User: The target is hemerythrin from Varunaivibrio sulfuroxidans: MGWKAKYTTGITLLDDEHKELLELVNTLISALESPNEGAATHAHVIDGYRKVHDHIVAHFADEERLMHNIGFPDVTEHITQHEALRQELEQLGKMIKEGRTPENWEPLASMLNVWVLRHIMSHDVKIRTYLHRSPS

The starting design is an 80-residue minibinder: GRSRFERALRLIKSHYGDDDIDRARRLIRRFLDAPDADSEDAEEVFQEVLEALYDLAPDSMDFDAFFELVKALREILRSR

The predicted pose of the binder on its target:
Amino acid sequence: MGWKAKYTTGITLLDDEHKELLELVNTLISALESPNEGAATHAHVIDGYRKVHDHIVAHFADEERLMHNIGFPDVTEHITQHEALRQELEQLGKMIKEGRTPENWEPLASMLNVWVLRHIMSHDVKIRTYLHRSPS
Amino acid sequence: GRSRFERALRLIKSHYGDDDIDRARRLIRRFLDAPDADSEDAEEVFQEVLEALYDLAPDSMDFDAFFELVKALREILRSR
Repeated sequence: MGWKAKYTTGITLLDDEHKELLELVNTLISALESPNEGAATHAHVIDGYRKVHDHIVAHFADEERLMHNIGFPDVTEHITQHEALRQELEQLGKMIKEGRTPENWEPLASMLNVWVLRHIMSHDVKIRTYLHRSPS
Repeated sequence: GRSRFERALRLIKSHYGDDDIDRARRLIRRFLDAPDADSEDAEEVFQEVLEALYDLAPDSMDFDAFFELVKALREILRSR
């Protein structure tokens, strides 16, 4: 899945981290796409998942710190959404580690794409809207 | 095909609330009316449909149940 202009928040730190997240997810999908040909392929899947997981944990911390710094009004709701997304990623990680077969890789890739885009599109764009709002 | 579509409908009826079943059916119809499956537009519509179906899914629908729905829809896309 490629980067699109509609994903942009307008905050360079977050946009760079979202682009890196999407690249890490695409790399994990590429590992899932490979046939079940031994331990090396499985090791690439495990490594890809770990990189996505570590990146999203650091990324959420950066977003939450930014939201506090700019006075974003819905910080508590956003933190709650981050916890739910992290739990979903961990559940998806179990399915990826245990369920990878030739017939399962495309559905697993679809689930990863749903997960990453729900984060990028559903609430991070709200930060952009807040920053560009007219003063009352 | 048709057997995949019927499986997707059974999963929706088993898990989604009555008020959401018609919305879920409309989303799947949008997917069925999408452009040719081998185009980037078809993948984009498929992705949007999956996102909307996931948002409609009740908390009681675990990842295994949603994964079966995704598999059924992927088989339909591949067969087009």

Where do they meet?

Expert: The structures and binding outcomes here are predictions, and experiments might disagree. The binder lays helices 3 and 4 against a helical face of the target, where nonpolar Met95, Pro107, Leu108, Met111 and Val114 lie among charged residues.

Binder Phe63, Phe66, Phe67 and Val70 gather around target Met111. Binder Tyr54 hydrogen-bonds to target Glu88 and rests on Val114 and Arg118. Salt bridges join binder Asp55 to target Arg118, and binder Arg78 to target Glu106.

User: Is the Tyr54Phe/Phe63Ile/Asp64Gly/Arg78Ser mutant a stronger or weaker binder than the start?

Expert: Much weaker, by prediction, with no reliable placement on the target. Phe54 lacks the hydroxyl that bonds to target Glu88, and Ser78 cannot form the salt bridge to target Glu106. Ile63 reshapes a packing side chain, and Gly64 may loosen helix 4. Any of these could contribute. The start remains the incumbent, the best design so far and the basis for the next mutant.

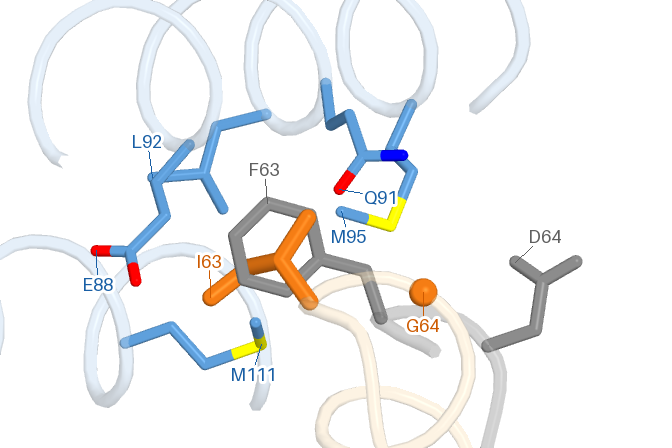
Phe63Ile/Asp64Gly near target Glu88, Gln91, Met95 and Met111, with old side chains gray, new ones orange and target residues blue. The close-ups each come from a single predicted structure, whose polar contacts are dashed; only those that persist from model to model count as bonds in the text.

User: I'm thinking about Phe63Lys/Arg74Ser. Worth it?

Expert: Probably not; binding is predicted to fall sharply, and the complex is uncertain. Lys63 brings a charge to where phenylalanine lies against target Met95 and Met111, which is plausibly costly. Ser74 has little of the reach that lets arginine touch target Glu106, Pro107 and Ser110.

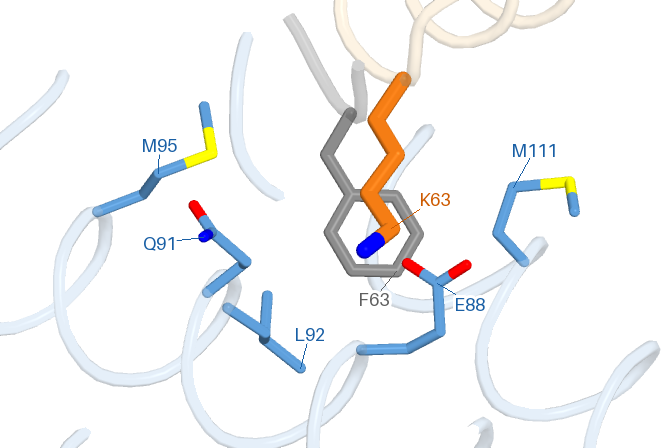
Phe63Lys with target Glu88, Gln91, Met95 and Met111.

User: Is Leu50Glu/Tyr54Asp favourable or unfavourable for binding?

Expert: Strongly unfavourable in the prediction, which yields no dependable arrangement. Asp54 gives up the ring covering target Val114 and could repel target Glu88. Binder Leu50 only grazes target Ser110 and Val114, but glutamate there adds another charge beside nonpolar surface.

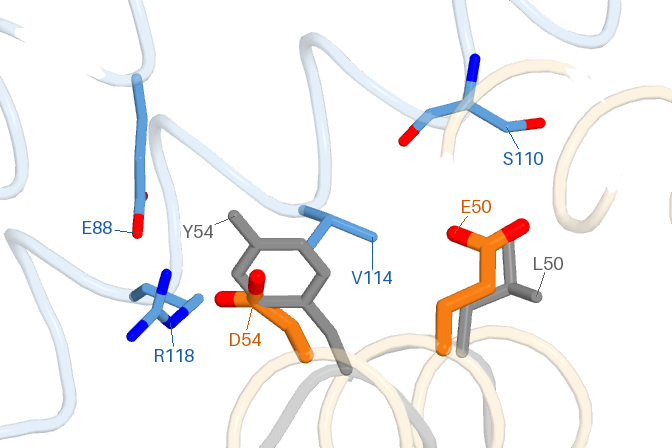
Tyr54Asp/Leu50Glu overlaid on the earlier pose, with target Glu88, Ser110, Val114 and Arg118.

User: Does Phe46Leu/Val70His bind more strongly or more weakly than the incumbent?

Expert: It is expected to bind far more weakly, and its position is unresolved. Binder Val70 sits against target Pro107 and Met111, where a larger, more polar histidine may fit poorly. Binder Phe46 hardly reaches the target, though shrinking it could disturb the binder's own packing.

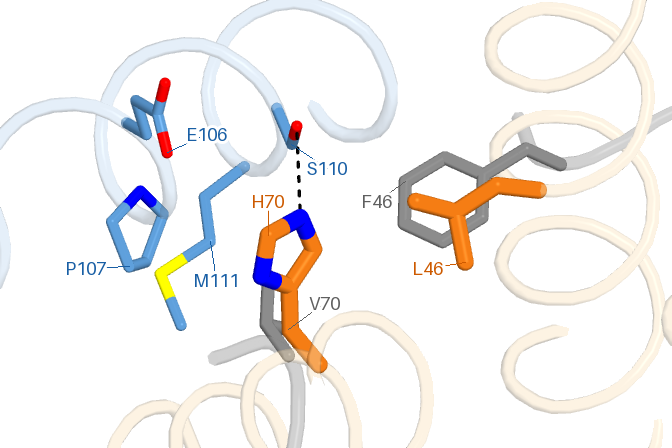
Val70His/Phe46Leu beside target Pro107, Ser110 and Met111.

User: Would Ser14Arg/Phe63Met/Asp64Arg/Phe67Tyr be worth making?

Expert: Probably, yes. A gain in binding is predicted, and this mutant becomes the incumbent. Binder Tyr67 keeps the ring's contacts with target Met95, Pro107, Leu108 and Met111 and adds a hydrogen bond to the backbone of target Asn104. Where aspartate only brushes target Met95, binder Arg64 lies against it and forms a salt bridge with target Glu98. Flexible binder Met63 trades target Met95 for Leu92 and gains a backbone hydrogen bond with Gln91.

Binder position 14 makes no lasting contact either way. Elsewhere, binder Arg74 exchanges its contacts with target Pro107 and Ser110 for a salt bridge to Glu106, and binder Glu51 leaves target Leu117. Adding polar bonds around preserved packing may explain the gain, but no single substitution can be credited.

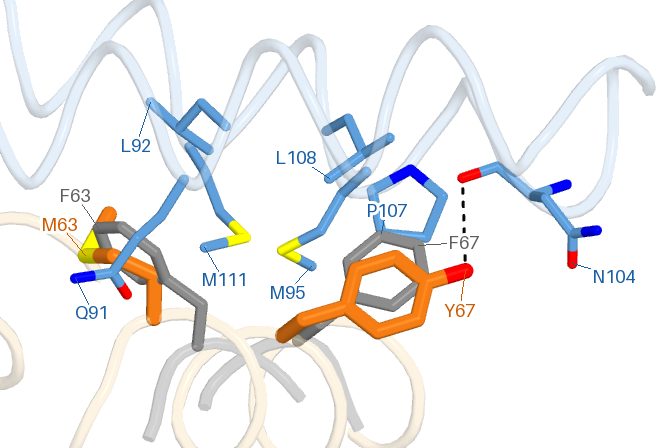
Phe67Tyr/Phe63Met among target Gln91, Leu92, Met95, Asn104 and Met111.

User: State whether Tyr54Ala/Asp55Gln is favourable or unfavourable.

Expert: Unfavourable, as predicted binding drops. Ala54 loses the hydrogen bond to target Glu88 and scarcely reaches Val114 and Arg118, while Gln55 gives up the salt bridge to target Arg118. Binder Glu51 and Arg74 regain target Leu117 and Ser110 respectively, apparently without compensating.

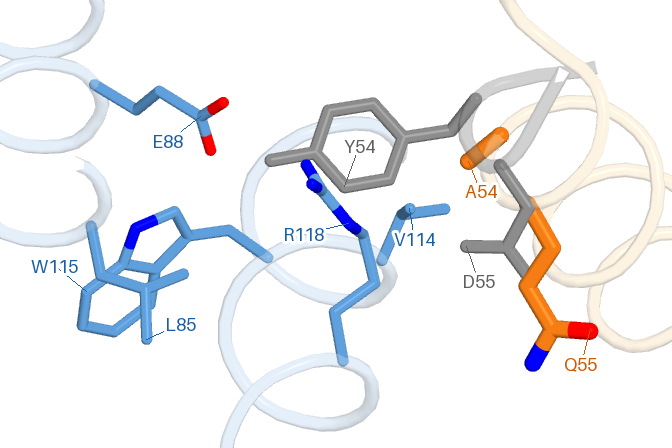
Tyr54Ala/Asp55Gln facing target Glu88, Val114 and Arg118.

User: Is Leu50Tyr/Asp55Tyr/Phe66Val/Tyr67Met stronger or weaker than the incumbent?

Expert: Far weaker, as modelled, with no trustworthy complex. Val66 and Met67 remove two rings from around target Met111, along with the hydroxyl that bonds to target Asn104. Tyr55 removes the charge paired with target Arg118, and Tyr50 may crowd the interface.

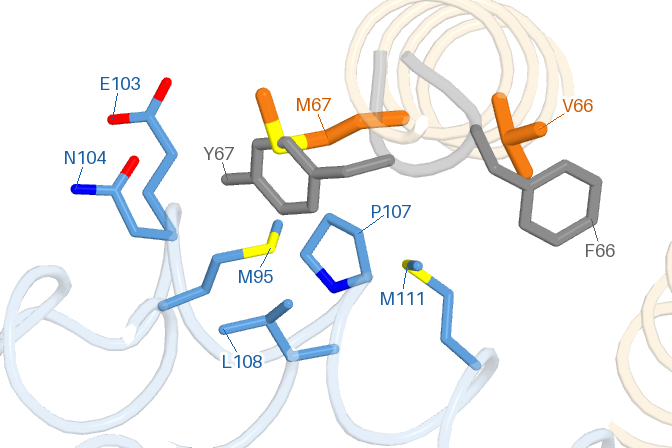
Tyr67Met/Phe66Val superimposed on the earlier pose, with target Met95, Asn104, Pro107 and Met111.

User: What about Gln47Leu/Asp62Gln/Tyr67Met/Arg78Asn? Worth it?

Expert: Probably not; a large loss is predicted, and the binder finds no clear seat. Leu47 cannot keep glutamine's hydrogen bond to target Asn113, Met67 again lacks the ring and hydroxyl, and Asn78 has no charge for target Glu106. These seem likelier causes than replacing binder Asp62, which only skims target Gln91.

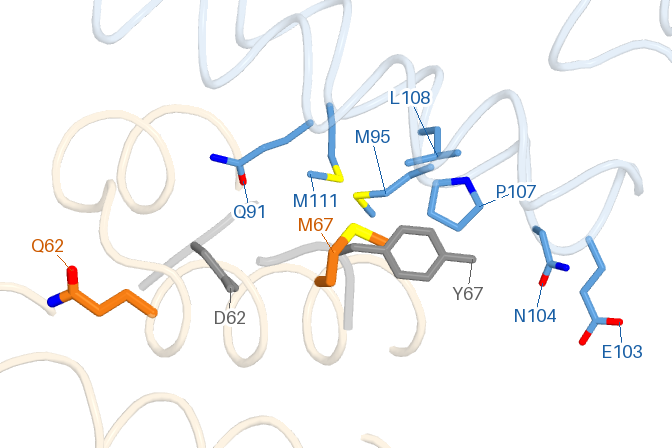
Tyr67Met/Asp62Gln laid onto the earlier pose, with target Gln91, Met95, Asn104 and Met111.

User: Is Pro58Ser/Arg74Leu favourable or unfavourable?

Expert: Favourable for predicted binding, so both substitutions join the incumbent. Leu74 gives up a salt bridge to target Glu106 but still lies against it and now touches target Pro107, a suitable partner for a nonpolar side chain. Binder Arg78 still pairs with that glutamate.

Binder position 58, in a loop, has no stable target contact before or after. Yet new backbone hydrogen bonds link binder Tyr54 to target Arg118 and binder Met61 to target Glu88, and binder Leu50 settles against target Ser110. Removing proline may let the loop adjust, though the two substitutions' effects cannot be separated.

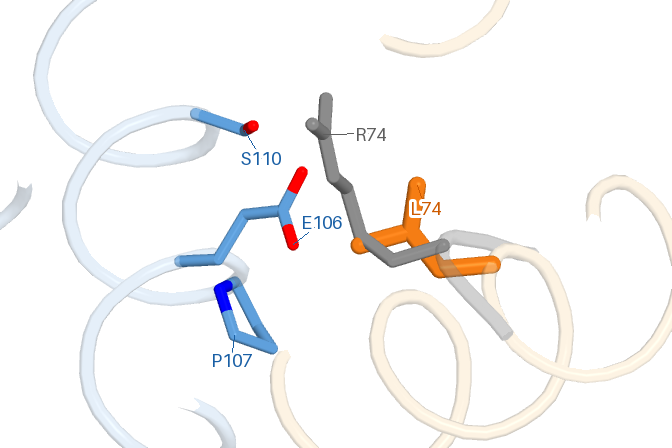
Arg74Leu next to target Glu106, Pro107 and Ser110.

User: Does Phe46Tyr/Glu51Ala make a stronger or weaker binder?

Expert: Weaker, according to the prediction. Tyr46 gains a hydrogen bond and packing with target Ser110, but Ala51 loses most of glutamate's contact with target Val114. Binder Leu50 comes away from both, and binder Met61 loses a backbone bond with target Gln91. The new bond apparently does not cover these losses.

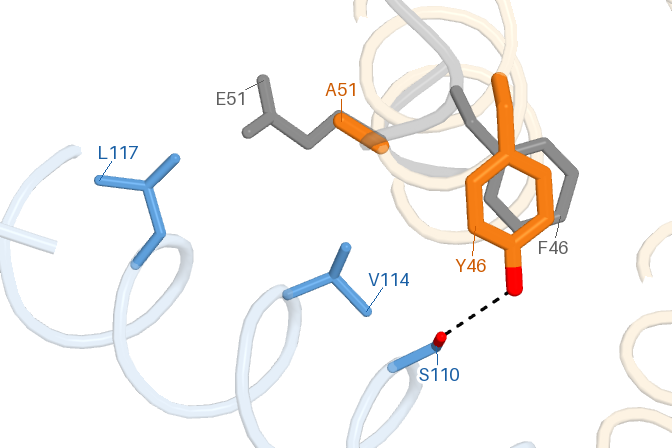
Phe46Tyr/Glu51Ala with target Ser110, Val114 and Leu117.

User: I'm considering Tyr54Phe/Arg64Asp/Tyr67Phe/Val70Leu. Is it worthwhile?

Expert: Probably not; computed binding falls steeply, leaving no credible placement. The phenylalanines lack the hydroxyls that bond to target Glu88 and Asn104. Asp64 puts a like charge where arginine pairs with target Glu98, and Leu70 may be too bulky against target Pro107 and Met111.

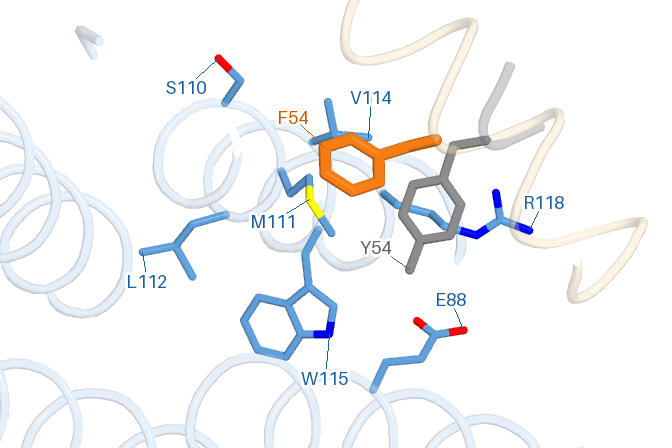
Tyr54Phe overlaid on the earlier pose, with target Glu88, Val114 and Arg118.

User: State whether Lys71Leu/Arg78His helps or hurts binding.

Expert: It is predicted to hurt badly. Leu71 touches target Pro107 just as lysine does, while His78 replaces the salt bridge to target Glu106 with a hydrogen bond. Binder Ala57 even gains a backbone bond with target Arg118. Losing two positive charges near an acidic residue may matter, but the contacts do not explain so large a drop.

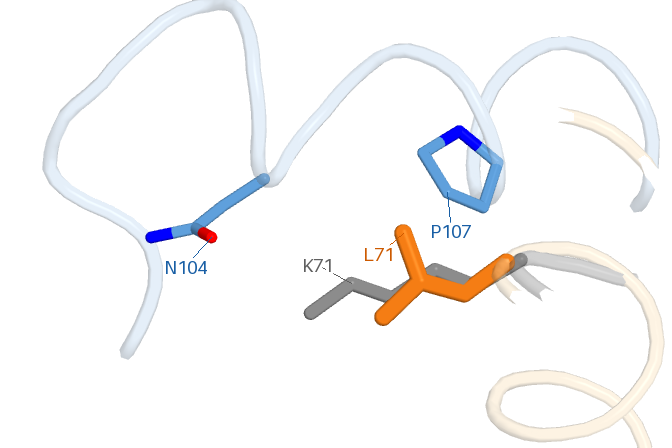
Lys71Leu beside target Asn104 and Pro107.

User: Is Gln47Asp/Ser60Ala/Met61Lys/Arg78Val stronger or weaker than the incumbent?

Expert: Much weaker in the prediction, with no settled binding mode. Val78 cannot pair with target Glu106, and Asp47 may be too short to lie against target Asn113. The other two substitutions alter the loop that meets target Ala84, Glu88 and Gln91, so the cause is ambiguous.

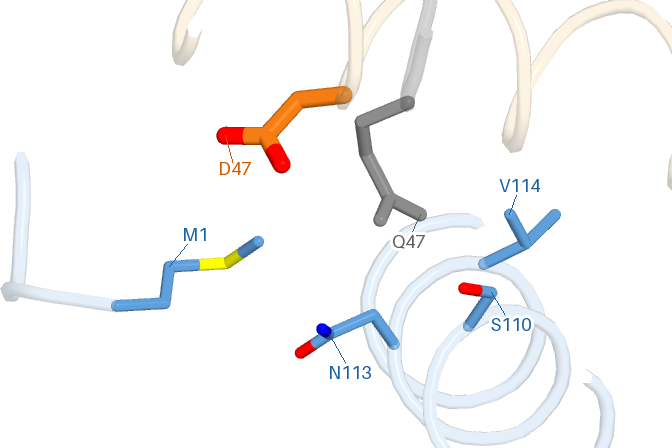
Gln47Asp placed on the earlier pose, with target Ser110, Asn113 and Val114.

User: Is Leu50Val/Tyr54Asn/Ala57Ser/Phe66Trp worth a try?

Expert: Probably not; binding is expected to be far poorer, and the geometry is unreliable. Val50 and Asn54 both shrink side chains that cover target Val114, while Trp66 may overfill the space beside target Met111. Binder Ala57 has only a marginal contact with target Arg118 to lose.

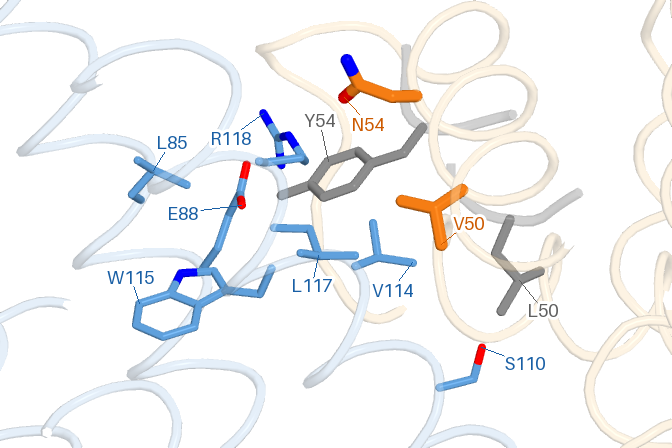
Tyr54Asn/Leu50Val near target Glu88, Ser110, Val114 and Arg118.

User: Is Gln47Met/Phe66Met favourable or unfavourable?

Expert: Very unfavourable, as modelled. Binder residue 47 shifts from target Asn113 to Val114, and Met66 keeps contact with target Met111. Further away, binder Tyr54 loses its hydrogen bonds with target Glu88 and Arg118, and binder Met61 its backbone bond with target Glu88. This suggests that local repacking can unsettle bonds elsewhere.

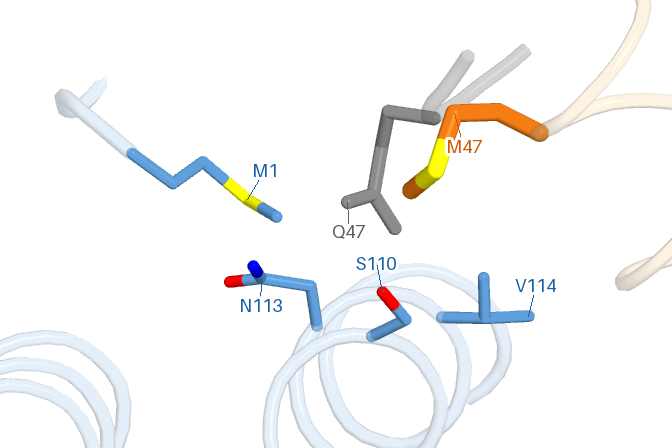
Gln47Met with target Ser110, Asn113 and Val114.

User: Is Phe5Arg/Tyr54His a stronger or weaker binder?

Expert: Weaker, by prediction. His54 hydrogen-bonds to target Glu88 and Arg118 and still covers Val114, but the smaller ring loses its packing against Glu88. Binder Leu50 also leaves target Ser110. Binder position 5 has no persistent target contact, though arginine there could affect the fold.

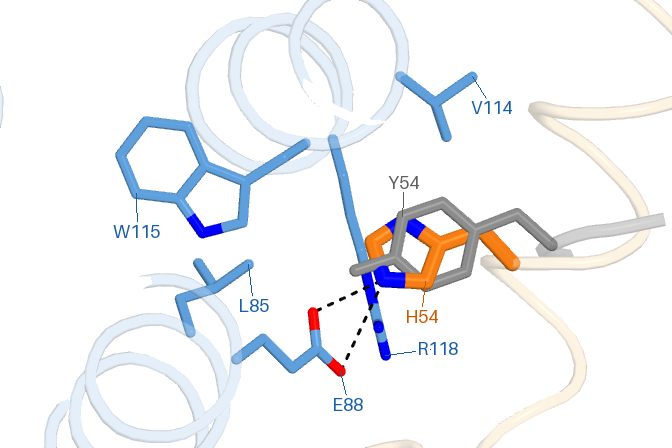
Tyr54His facing target Glu88, Val114 and Arg118.

User: And Leu50Val/Tyr54His, is that worth it?

Expert: Probably not; predicted binding falls a long way, and no convincing complex forms. His54 keeps a defined interface when paired with Phe5Arg, so Val50 is the likely added burden. Valine is shorter than leucine and less suited to a helix, and may not reach target Ser110 and Val114.

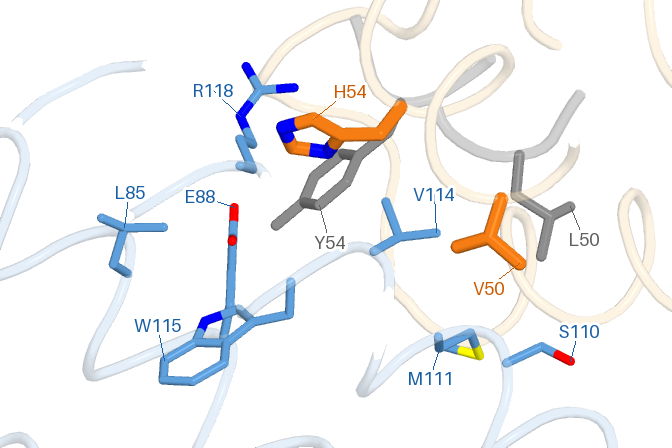
Tyr54His/Leu50Val superimposed on the earlier pose, with target Glu88, Ser110, Val114 and Arg118.

User: Which design is best overall?

Expert: The incumbent carrying Ser14Arg/Pro58Ser/Phe63Met/Asp64Arg/Phe67Tyr/Arg74Leu: GRSRFERALRLIKRHYGDDDIDRARRLIRRFLDAPDADSEDAEEVFQEVLEALYDLASDSMDMRAFYELVKALLEILRSR

It is predicted to bind far better than the start, with moderate confidence in its interface.

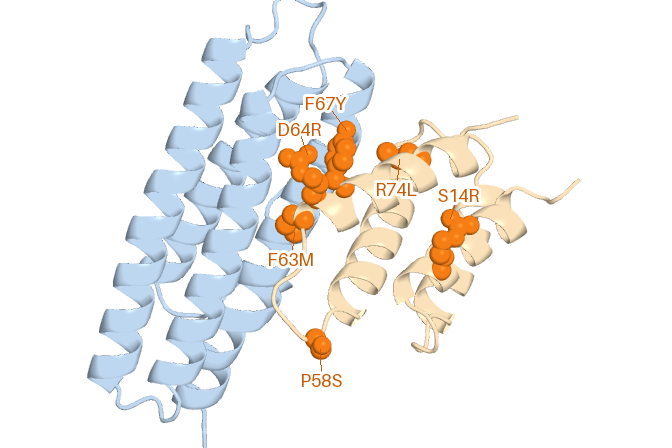
The final complex, with the target pale blue, the binder pale orange and side chains that differ from the start as orange spheres.

User: What does this target want from a binder?

Expert: The predictions favour a nonpolar centre bordered by polar bonds, though every mutant combines substitutions, so individual preferences are inferences. Binder Met63, Phe66, Tyr67 and Val70 surround target Met111, binder Leu74 meets target Pro107, and binder Leu50 covers target Val114. Tyrosines at binder positions 54 and 67 both pack and hydrogen-bond, reaching target Glu88 and Asn104 respectively. At the edges, binder Asp55, Arg64 and Arg78 complement target Arg118, Glu98 and Glu106, binder Gln47 rests on target Asn113, and the backbone of binder Met61 bonds to target Glu88 and Gln91.

They disfavour combinations that replace either tyrosine or Arg78, put charged or polar groups at binder positions 50, 63 or 70, or resize Leu50, Phe66 or Val70. They also argue against gaining one hydrogen bond at the expense of neighbouring packing.